Scientist: The target is a response regulator from Cyanobacteriota: MTANRILLIHKEPNIREIIQACLTDLGGWNVRSVSSSLEGLRQASLDRPDAIILEFCLNEIDGLLFVKHLKKQPETEKIPVVLLALRSKWVDFQHIWFQRYQLQVVILNPIDPVMLTVQIANVLGWKINSEIDRKDDLYC

The starting design is an 87-residue minibinder: GLEEEIAETDEIVAYIFRLLRKTKRKGKKYERKIAKIRRKGGNYSKRDRRKLRKYQRKLNKHYARYQKQFNALVANDIKLDRLKAQR

The predicted pose of the binder on its target:
């Protein structure tokens, strides 16, 4: 079996490193990470990941532009995108825009990498390492 | 023609993204002002309570403007897709 490949886009280096490690170790996935939406677009075209995880909390406008460009190009338009977001009065995630681009949204209430990994697997329909569920967040 | 209408709609979409950035930047100013007062832990003077109400009203105006701009973005984004499908 080939591990699912993830492109993680997150601008905060410490948080990015923690999420990448958790998705790798708890999810069993092959994770590559970048710090910007622009580099994310380039890497998505080159690498063609099985999913993209996009940090949306601090840069909603750049995230909207990223999704728009990603979905315009045939080579990347079918790659599922999971948005990592906080509750916000600026953005209504029930808006038709998110449905039209078939975006999955994971609302973070603070970052819990174990729960994040489970939530990502659930919205993507992927399996995770079931031993992690029994051991709580020991590895994160 | 069709290509001209596509180009015009694409420019409108780009313009609305700039409006969204501007509106959010202005609204975030009021979020910071509210947070500064709220760090006092709930022992607010009458003046502080007046400021909180004023800043919240201004912030709500920016939320509403942002939402209208977002709706306009989506409408033009849908129009752009329909125009491109006519090629």

Where do they meet?

Colleague: Two binder helices lie against a helical patch of the target, where hydrophobic Ile61, Leu64, Trp90 and Trp97 are flanked by charged Glu60, Asp62, Lys68 and Arg100. All the structures and binding changes here are computational predictions, not observations.

Scientist: What happens with phenylalanine in place of the binder's Tyr63 and leucine in place of Asp77?

Colleague: That variant ranks far lower, with no reliable pose. On helix 2, Tyr63 rests against the target's Lys89 and Trp90, while Asp77 forms salt bridges to its Lys68 and Arg100 and hydrogen bonds to Tyr101 and the Arg100 backbone. Leucine cannot supply that charge, though the two mutations aren't separated.

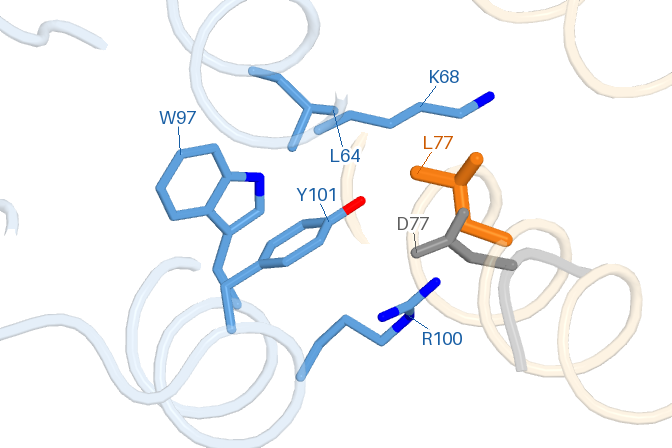
Leucine in place of Asp77 near the target's Lys68, Arg100 and Tyr101, with the old side chain gray, the new one orange and target residues blue. In every panel, a dashed line is a polar contact in that particular model; the description keeps to bonds found in a majority of the models.

Scientist: And proline in place of Lys24, with phenylalanine in place of Asp77?

Colleague: Predicted binding is greatly reduced, and the placement is uncertain. Lys24, on helix 1, pairs with the target's Glu60 and touches Trp90. Proline may disrupt that helix, and phenylalanine removes Asp77's charge. Either could be responsible.

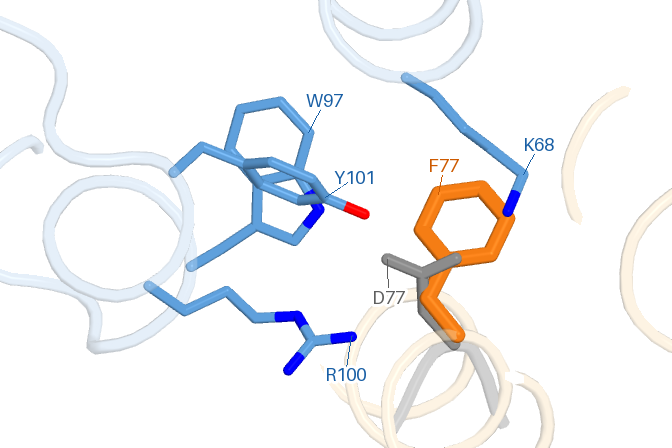
Phenylalanine in place of Asp77, overlaid on the earlier pose near the target's Lys68, Arg100 and Tyr101.

Scientist: What about tyrosine in place of Leu20 and leucine in place of Gln67?

Colleague: The pair is expected to hurt badly, leaving no dependable pose. Leu20, on helix 1, sits against the target's Ile61, where tyrosine may be too bulky. Gln67, on helix 2, only grazes the target's Asp92 and His95, and its share is unknown.

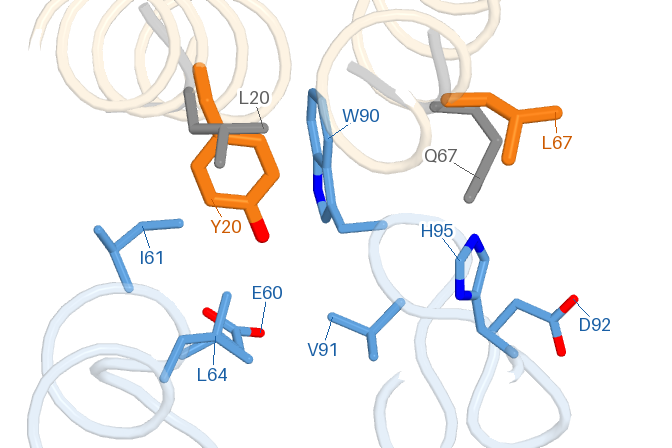
Tyrosine in place of Leu20 and leucine in place of Gln67, overlaid on the earlier pose near the target's Ile61, Asp92 and His95.

Scientist: Glutamine in place of Ile78, with proline in place of Asp81?

Colleague: This variant is predicted to bind more weakly. Both positions, on helix 2, face the target's Arg100. Glutamine still touches it, but proline gives up Asp81's salt bridge, and Asp77's backbone hydrogen bond goes too. Lost charge and a distorted helix are plausible causes.

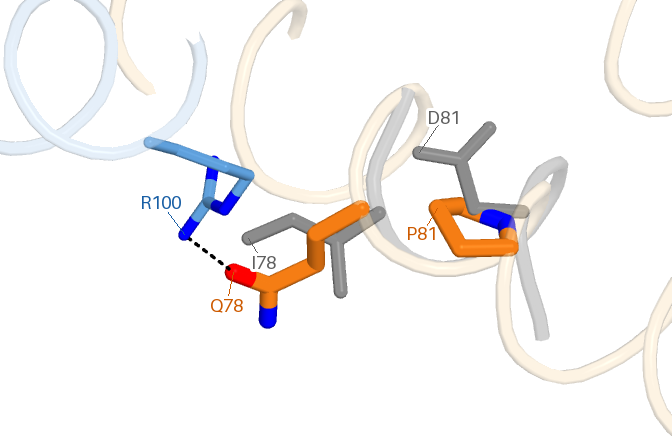
Glutamine in place of Ile78 and proline in place of Asp81, beside the target's Arg100.

Scientist: How about tryptophan in place of Phe70 and glutamine in place of Asp77?

Colleague: They are predicted to destabilize the complex severely, and no clear pose emerges. Phe70, on helix 2, nestles among the target's Leu64, His95, Trp97 and Phe98, which a larger ring might crowd. Glutamine cannot form salt bridges. Every Asp77 replacement so far ranks far lower, but always alongside another mutation.

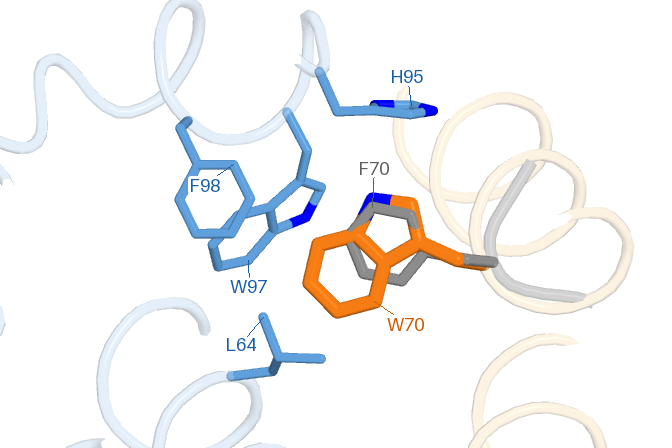
Tryptophan in place of Phe70, overlaid on the earlier pose among the target's Leu64, His95, Trp97 and Phe98.

Scientist: Isoleucine in place of Leu20, plus aspartate in place of Tyr66?

Colleague: The variant ranks much lower, without a trustworthy pose. Tyr66, on helix 2, covers the target's Ile61 and Trp90. Aspartate would put a charge on that oily surface, while isoleucine reshapes the other contact with Ile61.

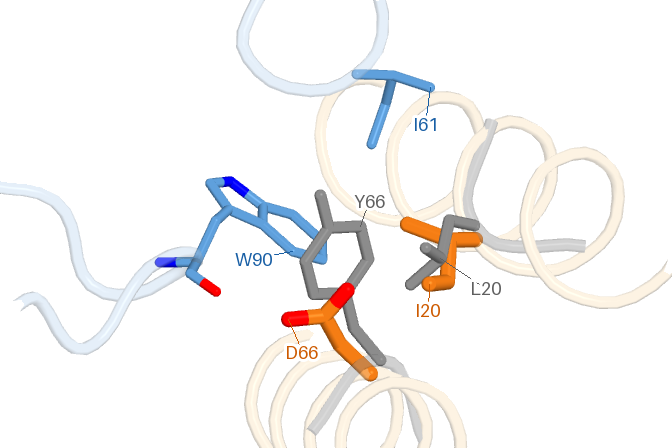
Aspartate in place of Tyr66 and isoleucine in place of Leu20, overlaid on the earlier pose near the target's Ile61 and Trp90.

Scientist: What does arginine in place of Ala7 do?

Colleague: Predicted binding is essentially unchanged. Neither side chain at this helix 1 position makes lasting contact with the target. The starting design remains the parent sequence, the one we mutate and compare against.

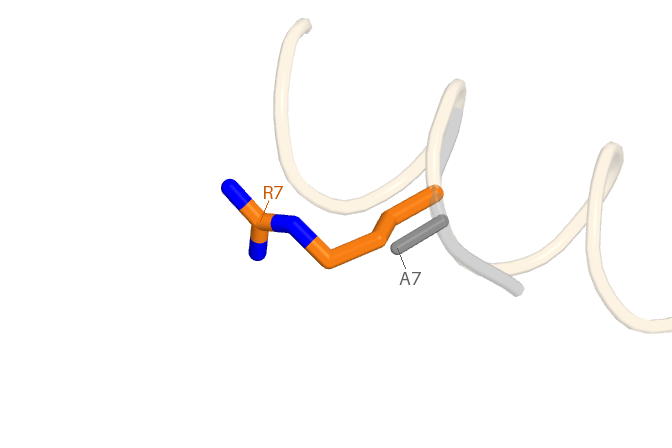
Arginine in place of Ala7, with no target residue close enough to draw.

Scientist: And isoleucine in place of Leu20 alone?

Colleague: It is expected to hurt. The contact with the target's Ile61 disappears, as do Val13's contact with the target's Lys68 and two links to its Arg100. Isoleucine branches closer to the backbone, so shape seems to matter beyond hydrophobicity. The drop is smaller than with Asp66 included, suggesting that aspartate adds harm.

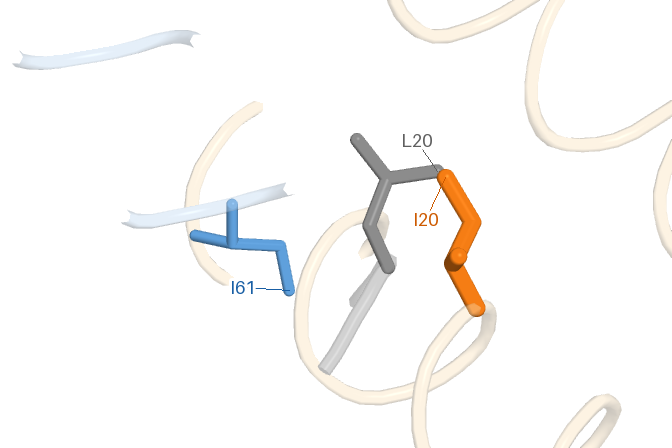
Isoleucine in place of Leu20, beside the target's Ile61.

Scientist: Alanine in place of Val13, with glutamate in place of Tyr63?

Colleague: Predicted binding is sharply reduced, and the pose is unresolved. Alanine shortens a helix 1 side chain that touches the target's Lys68. Glutamate might pair with the target's Lys89, but offers no ring for Trp90. Either loss could matter.

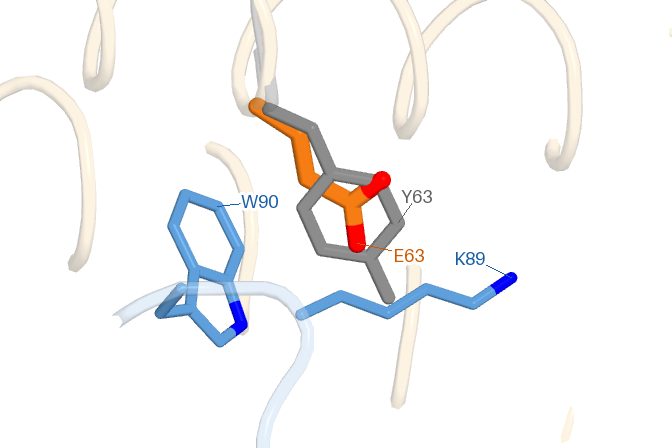
Glutamate in place of Tyr63, near the target's Lys89 and Trp90.

Scientist: What about methionine in place of Lys24 and phenylalanine in place of Tyr66?

Colleague: This variant is predicted to bind more tightly and becomes the parent sequence. Met24 gives up the salt bridge to the target's Glu60 but touches both Ile61 and Trp90. Phe66 keeps those same two partners and adds Phe93 and Gln94. The binder's Tyr63 and Gln67 also reach the target's Phe93, and Phe17 reaches its Trp97, while the binder's Val13, Leu59 and His62 lose contacts. A more hydrophobic center probably suits this patch, though neither mutation can be credited alone.

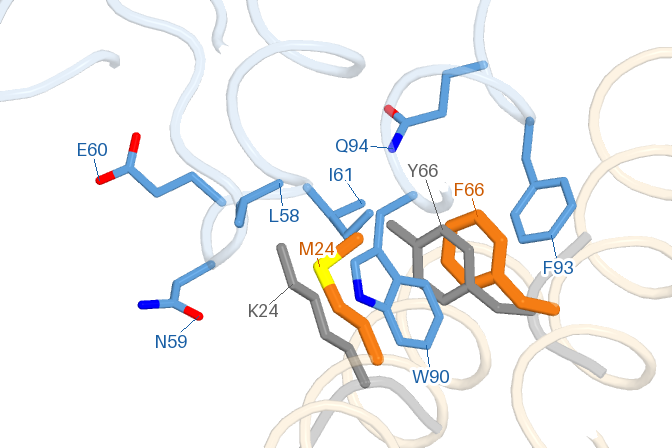
Methionine in place of Lys24 and phenylalanine in place of Tyr66, near the target's Glu60, Ile61, Trp90, Phe93 and Gln94.

Scientist: From there, valine in place of Lys28?

Colleague: It ranks lower. Lys28, on helix 1, lies along the target's Trp90 and hydrogen bonds to the backbone of its Leu58. Short, nonpolar valine loses that bond and only brushes the ring.

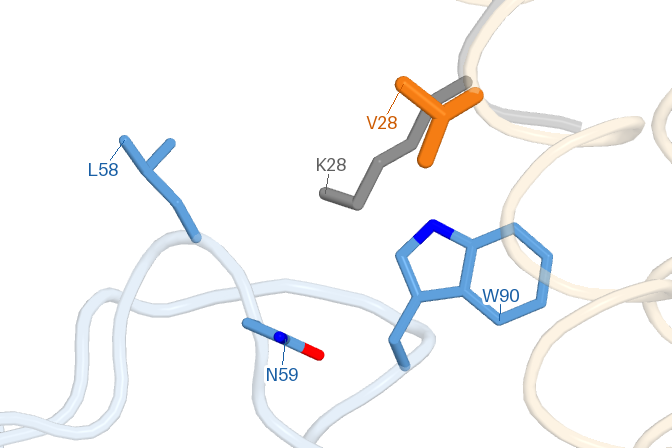
Valine in place of Lys28, near the target's Leu58, Asn59 and Trp90.

Scientist: And leucine in place of Lys28?

Colleague: That is also predicted to destabilize the complex. Leucine touches the target's Asn59, and Met24 gains the target's Leu58, but both of lysine's contacts are gone. Taken with valine, this suggests the position needs reach and a hydrogen bond donor.

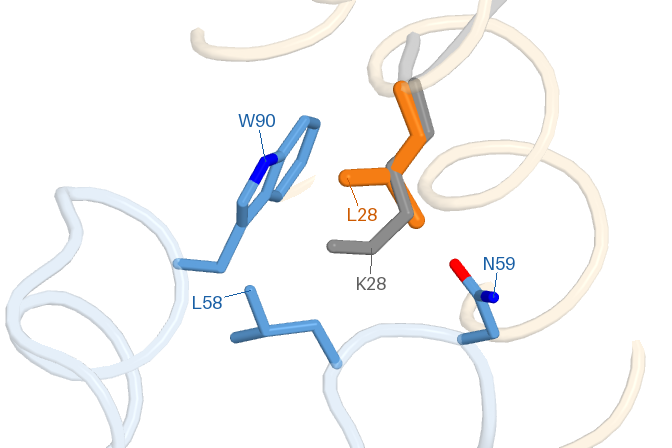
Leucine in place of Lys28, near the target's Leu58, Asn59 and Trp90.

Scientist: Phenylalanine in place of Met24, with alanine in place of Leu73?

Colleague: Predicted binding is reduced. Phe24 retains the target's Ile61 and Trp90 and adds Glu60, but on helix 2, alanine hardly reaches the target's Trp97, which Leu73 leans on. That lost packing may be the cost, or the rigid ring may fit less well than methionine.

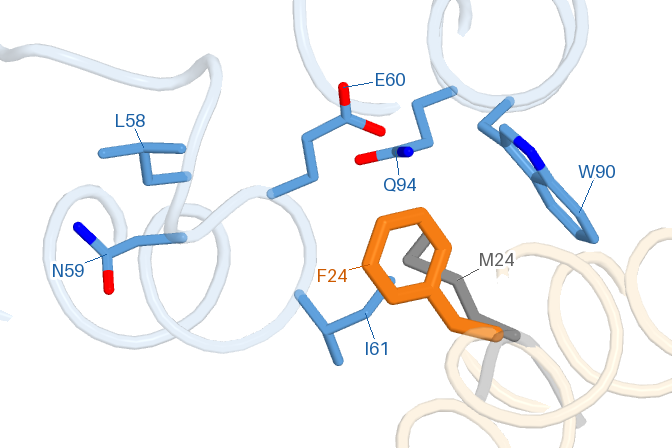
Phenylalanine in place of Met24, near the target's Glu60, Ile61 and Trp90.

Scientist: Leucine in place of Ile78?

Colleague: It ranks about the same, so Ile78 stays. Both side chains lie against the target's Arg100, a contact that seems tolerant of either shape.

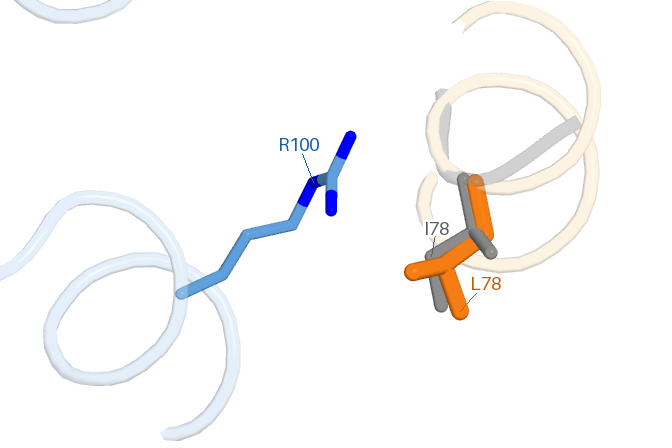
Leucine in place of Ile78, beside the target's Arg100.

Scientist: What about arginine in place of Phe66?

Colleague: It is predicted to bind far more weakly. Arginine keeps only the target's Trp90, losing Ile61, Phe93 and Gln94. The pose shifts, and the binder's Lys28 and Glu31 let go of that tryptophan. As the aspartate variant hinted, this hydrophobic spot appears to suit a ring better than a charge.

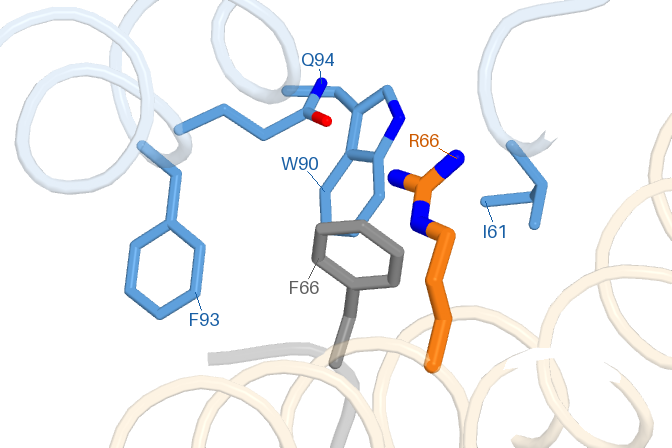
Arginine in place of Phe66, near the target's Ile61, Trp90, Phe93 and Gln94.

Scientist: And methionine in place of Phe70?

Colleague: Predicted binding is improved, and this becomes the parent sequence. Phe70 touches the target's Leu64, Phe93, Gln94 and Trp97. Methionine keeps Leu64 and Gln94 and trades the two aromatics for Ile96, while the binder's Val74 picks up Trp97. A flexible chain may fit better here, though the contacts alone don't establish why.

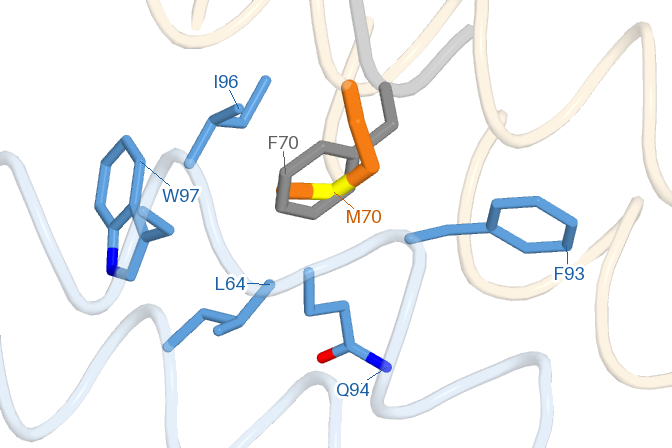
Methionine in place of Phe70, among the target's Leu64, Phe93, Gln94, Ile96 and Trp97.

Scientist: Which design is best overall?

Colleague: The one carrying Met24, Phe66 and Met70. It ranks far higher than the start and has a confidently predicted interface: GLEEEIAETDEIVAYIFRLLRKTMRKGKKYERKIAKIRRKGGNYSKRDRRKLRKYQRKLNKHYARFQKQMNALVANDIKLDRLKAQR

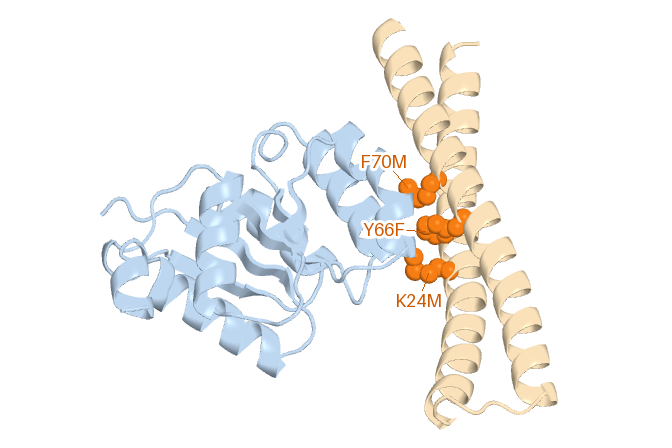
The final complex, with the target pale blue, the binder pale orange and side chains that differ from the start as orange spheres.

Scientist: So what does this target want from a binder?

Colleague: The predictions favor a well-fitted hydrophobic center. That means binder Leu20, Met24 and Phe66 over the target's Ile61, the latter two joining Tyr63 around its Trp90, and flexible Met70 against its Leu64 and Ile96. Binder Phe17, Leu73 and Val74 cover the target's Trp97.

At the edges, they favor keeping long, polar Lys28 near the target's Trp90, and complementary charges: binder Arg21 opposite the target's Asp62, and acidic Asp77 and Asp81 facing its Lys68, Lys72 and Arg100. The evidence for those aspartates comes only from paired mutations, and Arg21 is untested.

They disfavor charge at binder position 66, isoleucine at 20, valine or leucine at 28 and, less certainly, proline within the helices.